Client: Here is a minibinder, along with its target, a CobW C-terminal domain-containing protein from Mycobacteriales.

Target: MTFTAERPFHPERLEAALAQLQRLLRSKGFFWLASRPDLAAIWSQAGPNLTFEAGAYWSALDMPPGQELVFIGIKLDRPHVRDLLNSALLTDVELDAGPQAWLRYPDPFPHWGAAHEHA

Starting design: NESDDNAEALALKSFKNYTEKIKKEAHKIADKYKKEHPELKDYDIEDEDDFDILIEILEEVFDDDQLDIFMDYYVILRMILKKKKRRKQ

In silico complex, binder last:
Amino acid sequence: MTFTAERPFHPERLEAALAQLQRLLRSKGFFWLASRPDLAAIWSQAGPNLTFEAGAYWSALDMPPGQELVFIGIKLDRPHVRDLLNSALLTDVELDAGPQAWLRYPDPFPHWGAAHEHA
Amino acid sequence: NESDDNAEALALKSFKNYTEKIKKEAHKIADKYKKEHPELKDYDIEDEDDFDILIEILEEVFDDDQLDIFMDYYVILRMILKKKKRRKQ
């Protein structure tokens, strides 16, 4: 299953969605977090281990920001996974508020370096 | 600051080296399975539509390391295609 989107994730709603995705066997990709908007974040899950890592700046990659996630699992409930991830995306109002508003969102995720240390 | 640009350039170089390694390993795995499955001979892992078909067929027979490499390559492939779309605009 692939998930694509052209708007960032809200950090707190993504955390809530991840709690419901922990049964997935594998997931990988890059994602756009509103609270850290300039970086392509790296998503990697193998079994119980989910890591988020800093990638490169979107500007250095010469690509538009967005979500590009792949999920693989036995009996994967694709509509449910899509609904969870869609619920974590910024709404039209939040998107229009822009990065200055997004930077004020509470961000529950560890620093990028901390994710490296847990692997 | 020029130090920030230098750090960004170094990270991009490391990312490119990693992506070339993964691309090479993904091709090696695909070539192995194409020998065992002649019906897959014409599928190109560098084509997004072909790759979607290949990973769906092969995910049940991949070991954990092969699947991990193929998923990493898929992410890289989608990055490349996203860049091509931007440069055409």
């Amino acid at each position: 299953m692939t998930f694509t989107a052209e708007r960032p994730f809200h950090p707190e709603r993504l955390e809530a969605a991840l709690a419901q995705l922990q049964r997935l066997l594998r997931s990988k990709g890059f994602f756009w977090l509103a609270s850290r908007p300039d970086l392509a974040a790296i998503w990697s899950q193998a079994g119980p281990n989910l890591t988020f890592e800093a990638g490169a700046y979107w500007s250095a990659l010469d690509m538009p920001p967005g979500q590009e996630l792949v999920f693989i699992g036995i009996k994967l409930d694709r509509p449910h996974v899509r609904d969870l991830l869609n619920s974590a995306l910024l709404t039209d109002v939040e998107l229009d508020a822009g990065p200055q508003a997004w930077l004020r969102y509470p961000d529950p995720f560890p620093h990028w370096g901390a994710a490296h240390e847990h692997a | 600051n020029e130090s920030d640009d230098n750090a960004e350039a170094l990270a991009l170089k490391s990312f490119k080296n990693y992506t070339e390694k993964i691309k090479k390993e993904a091709h090696k795995i695909a070539d192995k399975y194409k020998k065992e499955h002649p019906e897959l001979k014409d599928y190109d892992i560098e084509d997004e539509d072909d790759f979607d078909i290949l990973i769906e067929i092969l995910e049940e027979v991949f070991d954990d390391d092969q699947l991990d490499i193929f998923m990493d390559y898929y992410v890289i492939l989608r990055m490349i295609l996203k860049k091509k779309k931007r440069r055409k605009q």

How does it sit?

Consultant: Mostly through its fourth helix, which lies across the target's strands. Binder Met71 rests among target Arg26, Ser27, Lys28, Val70 and Ile72. Nearby binder aspartates pair with target Arg26 and Lys28, and the helix's basic end reaches the target loop around Asp62. All structures and binding effects here are computed, and none has been tested by experiment.

Client: The first step is E8D/D64E/L67Q/M71E. Glu8 touches target Tyr57 and Ala60, Asp64 and Leu67 meet target Arg26, and Met71 fills its site. Any binding benefit?

Consultant: None. It's a predicted liability, so the starting design remains the parent sequence. No reliable pose emerges. Burying a charge at position 71 is a plausible cause, but the changes can't be separated.

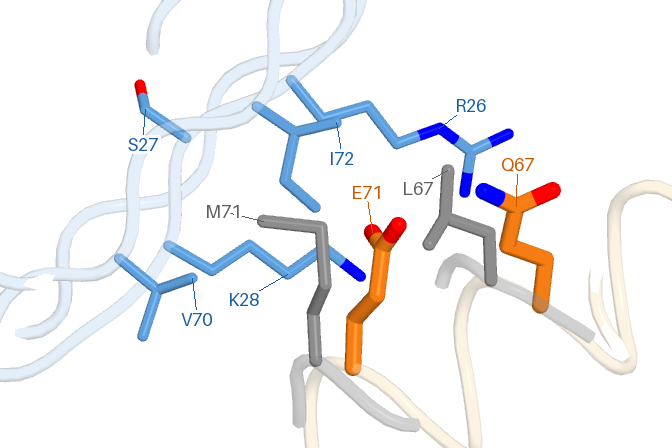
M71E and L67Q near target Arg26, Lys28, Val70 and Ile72, with old side chains gray, new ones orange and target residues blue. These views use one predicted model apiece and draw its polar contacts as dashes; the discussion ignores those that don't recur across predictions.

Client: Lys82 lies against target Met63 and Pro64. How does K82R change affinity?

Consultant: Probably raises it, and the change is kept. Arg82 forms salt bridges with target Glu6 and Glu68 and hydrogen bonds with the backbone of Pro65 and Gln67. Its broad guanidinium group likely serves more partners than lysine's amine can.

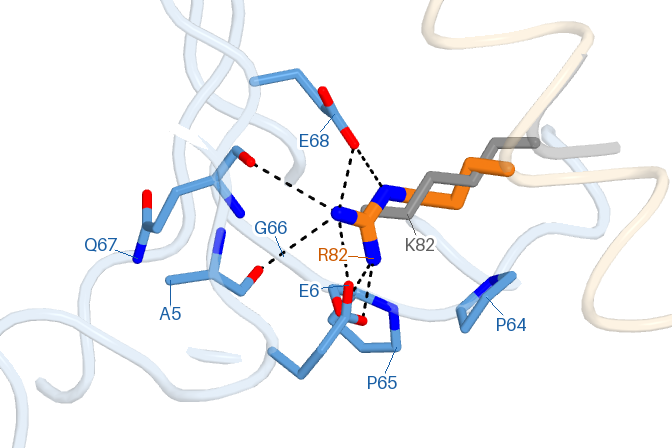
K82R beside target Glu6 and the Pro64 to Glu68 stretch.

Client: Arg86 also leans on target Met63 and Pro64. Does the R86H variant bind more tightly than the parent sequence?

Consultant: No, about as tightly in the predictions, so Arg86 stays. Histidine retains only the Pro64 contact, which suggests this position is forgiving.

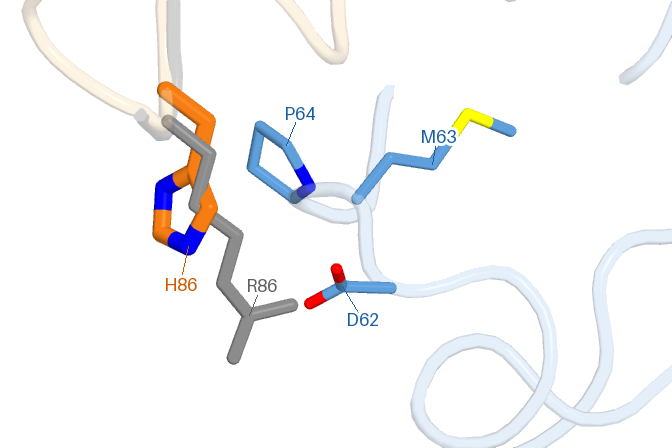
R86H near target Asp62, Met63 and Pro64.

Client: Leu10, in the first helix, has no lasting contact with the target. Any benefit from L10F?

Consultant: Yes, a predicted benefit, and it carries forward. Phe10 settles against target Ile42, Gly55, Ala56 and Leu61, and binder Ser14 and Phe15 also gain contacts. The ring seems to fill a nonpolar patch that leucine misses.

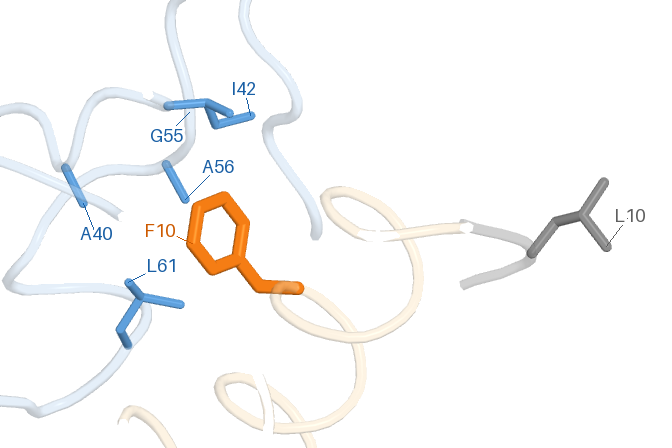
L10F near target Ile42, Gly55, Ala56 and Leu61, with the old binder overlaid on the new pose.

Client: Consider F10L/E56K. Phe10 occupies that patch, and Glu56 pairs with target Arg78. What happens to affinity?

Consultant: It probably falls, so the parent sequence stands. Both residues lose their contacts and the binder shifts. Removing the ring and bringing a positive charge toward an arginine could each contribute.

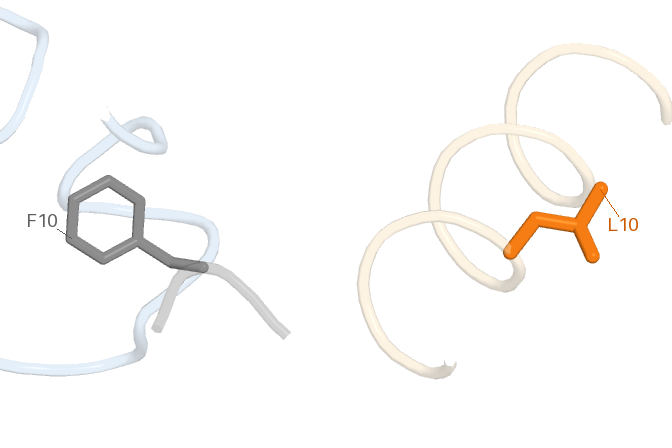
F10L, with the old binder overlaid on the new pose and no target residue near enough to draw.

Client: In F15E/D52K/M71H/K83L, Phe15 starts against target Gly29 and Ile42, Asp52 against Met1 and Arg78, Met71 in its site, and Lys83 against Asp62. Is binding tighter?

Consultant: No, it's predicted to be far weaker, and the set is dropped. Again no dependable pose appears. Both such sets replace Met71 with something polar, which is suggestive without being proof.

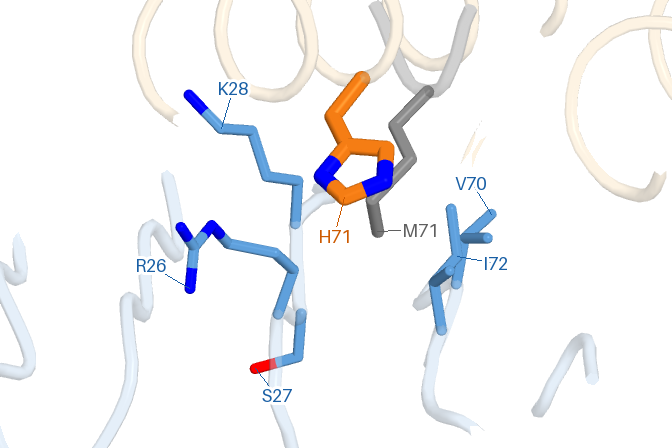
M71H among target Arg26, Ser27, Lys28, Val70 and Ile72.

Client: Any benefit from K83I/R86K? Lys83 pairs with target Asp62, and Arg86 touches Met63 and Pro64.

Consultant: None. It's an expected liability and isn't kept. Lys86 picks up the bridge to target Asp62, while Ile83 merely rests on Met63, and binder Phe10 loses much of its packing. Isoleucine's inability to donate a side-chain hydrogen bond may matter.

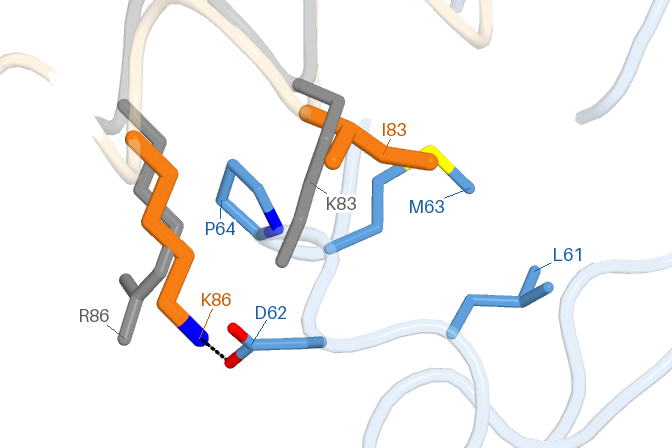
K83I and R86K along target Leu61 to Pro64.

Client: How does F15D/Q66E/L81K/R86K affect affinity? Phe15 and Arg86 sit as before, while Gln66 and Leu81 have no regular target partners.

Consultant: Probably leaves it unchanged, and the parent sequence is retained. The binder shifts, Asp15 loses contact, Glu66 and Lys81 gain none, and Lys86 lies along the target's Asp62 loop. Phe15 appears dispensable.

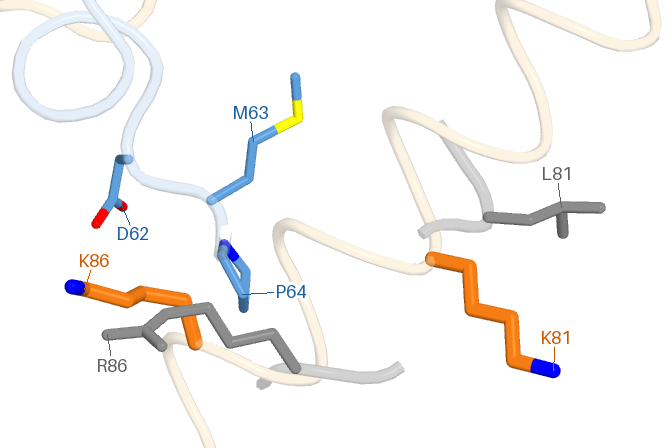
R86K and L81K, with target Asp62, Met63 and Pro64.

Client: Asn6 hydrogen-bonds to the backbone of target Ala60, and Leu67 only grazes target Ile72. Does N6V/L67S bind more tightly?

Consultant: Yes, according to the predictions, and it becomes the parent sequence. Val6 has no stable partner, but Ser67 meets target Ile72. The binder repositions, bringing its Asp52 to target Thr2 and its Glu59 to target Arg78. That new seating may explain more than either side chain does.

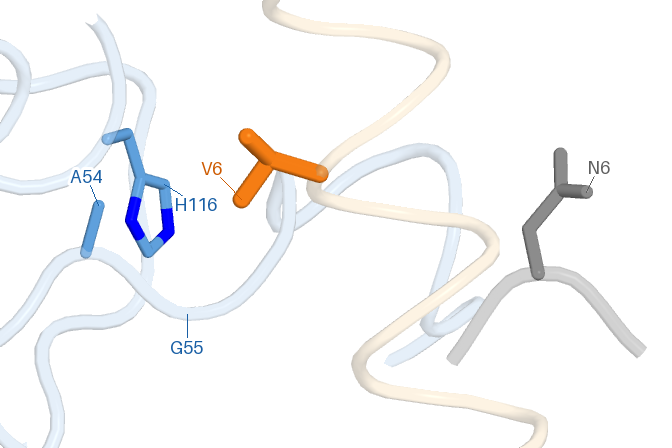
N6V near target Ala54, Gly55 and His116, with the old binder overlaid on the new pose.

Client: Glu56 now rests against target Arg78. Any benefit from E56D?

Consultant: No benefit and no harm predicted, so Glu56 stays. Aspartate bridges to target Arg78 and bonds to the backbone of Met1, yet these added contacts bring no evident gain.

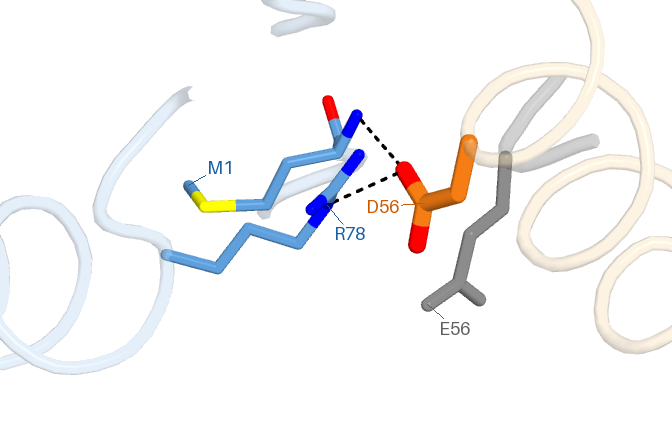
E56D with target Met1 and Arg78.

Client: Val6 has no consistent contact, and Asp64 pairs with target Arg26. How does V6G/D64S change affinity?

Consultant: Probably lowers it, and we leave it behind. Gly6 gains no partner, and Ser64 hardly reaches target Arg26. The lost salt bridge is a likely cost, though glycine may also loosen the first helix.

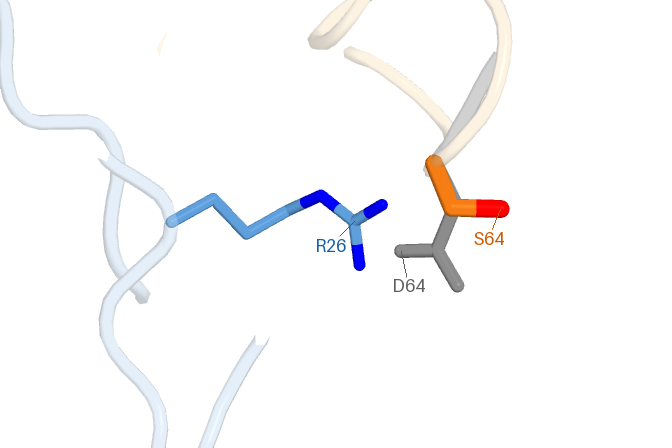
D64S beside target Arg26.

Client: Take A7R/E56D/D68E/D72N. Ala7 has no steady partner, Glu56 touches target Arg78, and Asp68 and Asp72 pair with target Arg26 and Lys28 respectively. Tighter than the parent sequence?

Consultant: Yes, tighter as modeled, and all are adopted. Arg7 lies on target Ile42 and pairs with Glu53. Binder Glu68 spans target Arg26 and Lys28, Asn72 hydrogen-bonds to that lysine, and Asp56 bridges to target Arg78. Since E56D alone is neutral, the gain presumably involves the others.

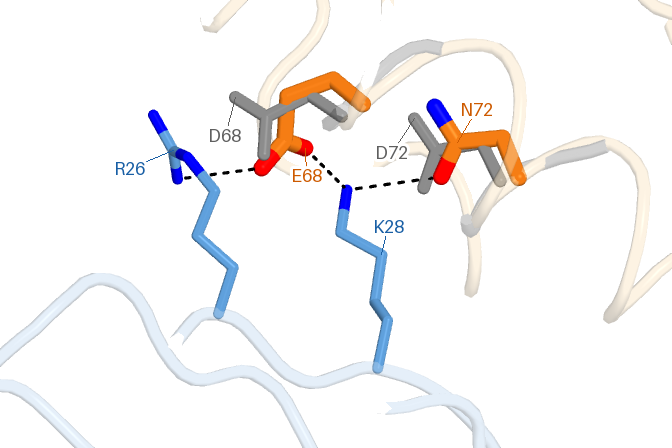
D68E and D72N facing target Arg26 and Lys28.

Client: Glu60 touches target Ile74 and bonds to the backbone of Lys75. Any benefit from E60D?

Consultant: Neither benefit nor harm is expected, so Glu60 remains. The shorter aspartate just brushes that loop, implying these contacts contribute little.

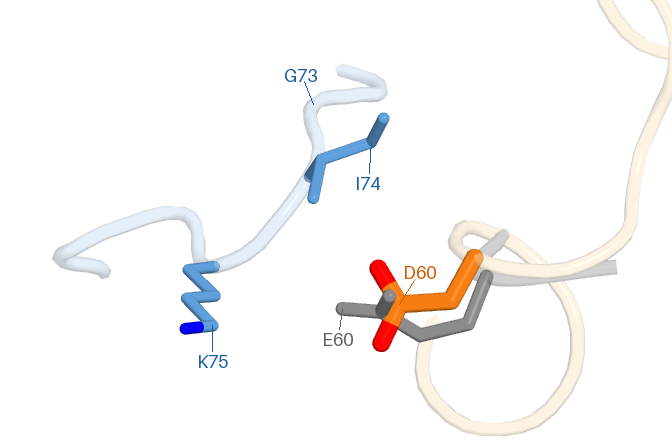
E60D near target Gly73, Ile74 and Lys75.

Client: Asp52 hydrogen-bonds to target Thr2, and Arg86 now bridges to target Asp62. What does D52S/R86K do to affinity?

Consultant: Probably raises it, and both changes are kept. Ser52 still bonds to target Thr2, Lys86 stays against the loop, and binder Glu59 gains a bond to the backbone of target Gly73. Both changed residues make fewer interactions, so the contacts don't readily explain the gain.

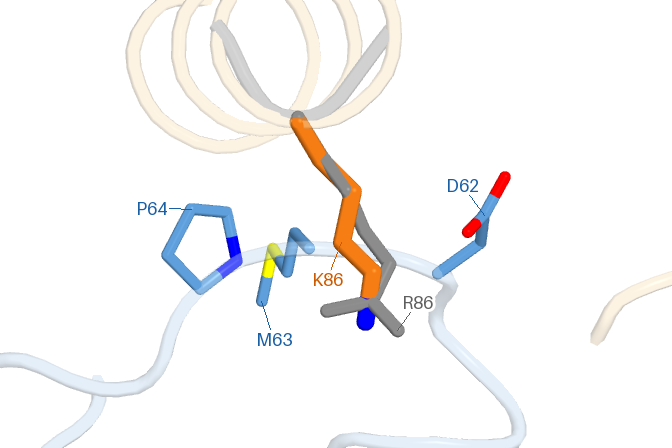
R86K beside target Asp62, Met63 and Pro64.

Client: Lys83 now bonds to the backbone of target Leu61. Does K83D bind more tightly?

Consultant: No, far less tightly by prediction, so Lys83 stays. Asp83 loses touch with the target, and binder Glu59, Arg78 and Arg82 each give up a contact. Aspartate can't donate that hydrogen bond and is probably repelled by target Asp62.

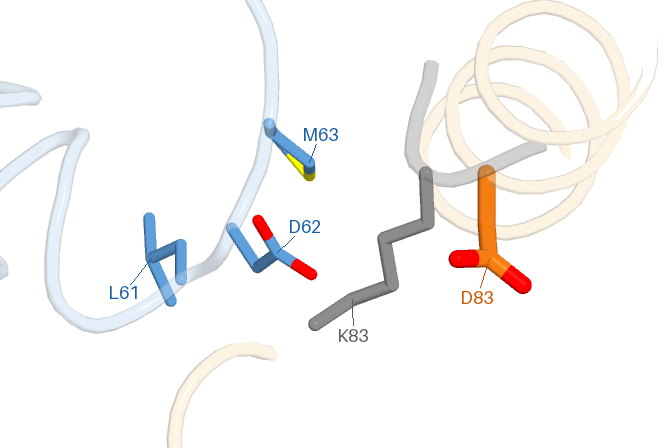
K83D near target Leu61, Asp62 and Met63.

Client: Any benefit from K16P/E59G/Y74A? Lys16 has no settled contact, Glu59 engages target Gly73 and Arg78, and Tyr74 covers target Thr2, Leu69 and Val70 while bonding to Thr4 and Glu68.

Consultant: None. It's a large predicted liability and is discarded. Ala74 keeps only target Val70, Gly59 scarcely meets Ile72, and Pro16 has no partner. Lost packing and pairing could be responsible, as could proline and glycine disrupting helices.

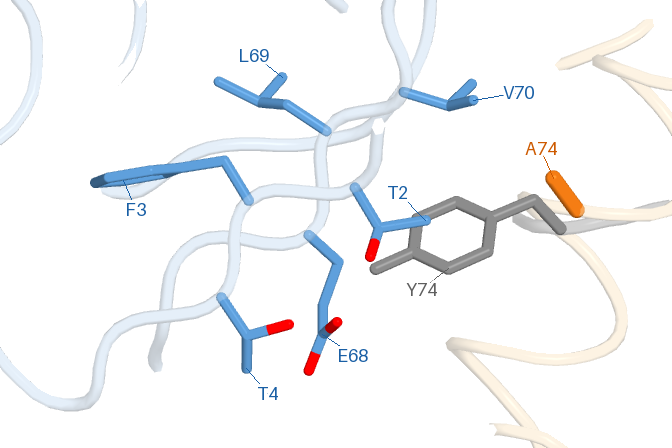
Y74A near target Thr2 to Thr4 and Glu68 to Val70.

Client: Ala11 and Ser14 have no firm contacts, and Lys83 holds the backbone of target Leu61. How does A11K/S14K/K83R change affinity?

Consultant: Probably raises it, giving a new parent sequence. Arg83 preserves the backbone bond, the lysines find no partners, and binder Arg7 packs against target Ile42. So small a difference in contacts leaves the reason unclear.

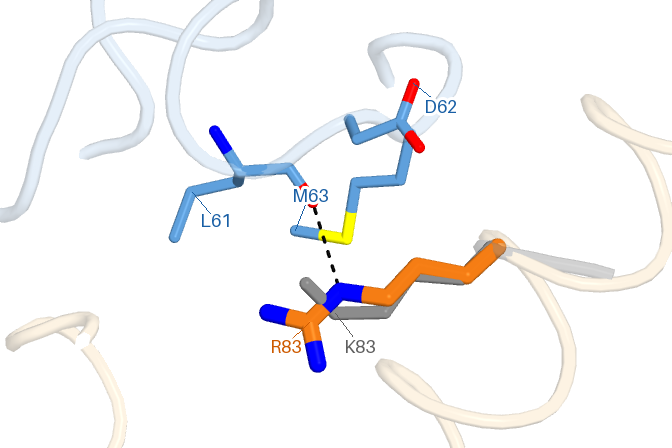
K83R near target Leu61, Asp62 and Met63.

Client: Asn72 bonds to target Lys28, and binder Arg78 lies on target Phe30 and pairs with target Glu68. Does N72E/R78N bind more tightly?

Consultant: No, it's computed to bind much less tightly and is set aside. Glu72 bridges to target Lys28, but Asn78 loses both Phe30 and the salt bridge. Binder Glu48 ends up near the like-charged target Glu68, and binder Arg7 loses its partners. Earlier parent sequences tolerate an acid at 72, so R78N is the likelier cause.

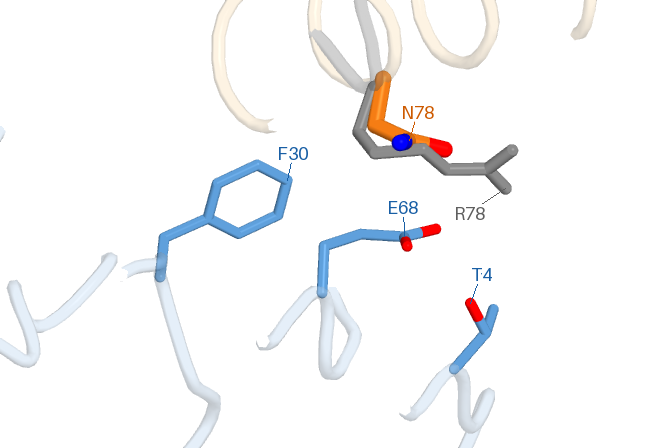
R78N near target Thr4, Phe30 and Glu68.

Client: Which design comes out best overall?

Consultant: The one completed by A11K/S14K/K83R. It has a confidently modeled interface and is predicted to bind far better than the starting design.

Final design: NESDDVREAFKLKKFKNYTEKIKKEAHKIADKYKKEHPELKDYDIEDEDDFSILIDILEEVFDDDQSEIFMNYYVILRMILRRKKKRKQ

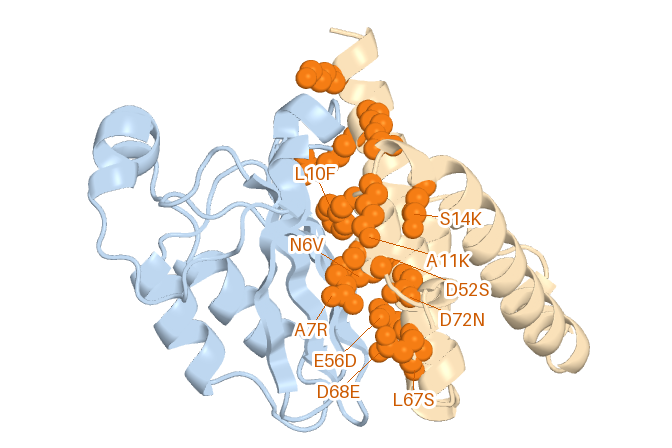
The final complex, with the target pale blue, the binder pale orange and side chains that differ from the start as orange spheres.

Client: What does this target want from a binder?

Consultant: The predictions favor a nonpolar center with matched charges around it. Binder Met71, Tyr74, Val75 and Met79 cover the surface around target Phe30 and Val70, with an aromatic ring at binder position 10 beside target Ile42 and Leu61. Acids at binder 64 and 68 face target Arg26 and Lys28, and those at 56 and 59 face target Arg78. Arginines at binder 78 and 82 meet the target's glutamates, while 83 suits lysine or arginine.

The clearest single-change evidence supports Phe10, Arg82 and avoiding an acid at 83. Combined changes also argue, less directly, against polar residues at 71, small ones at 74 or 78, and glycine or proline within helices. Binder positions 15, 60 and 86 look more tolerant.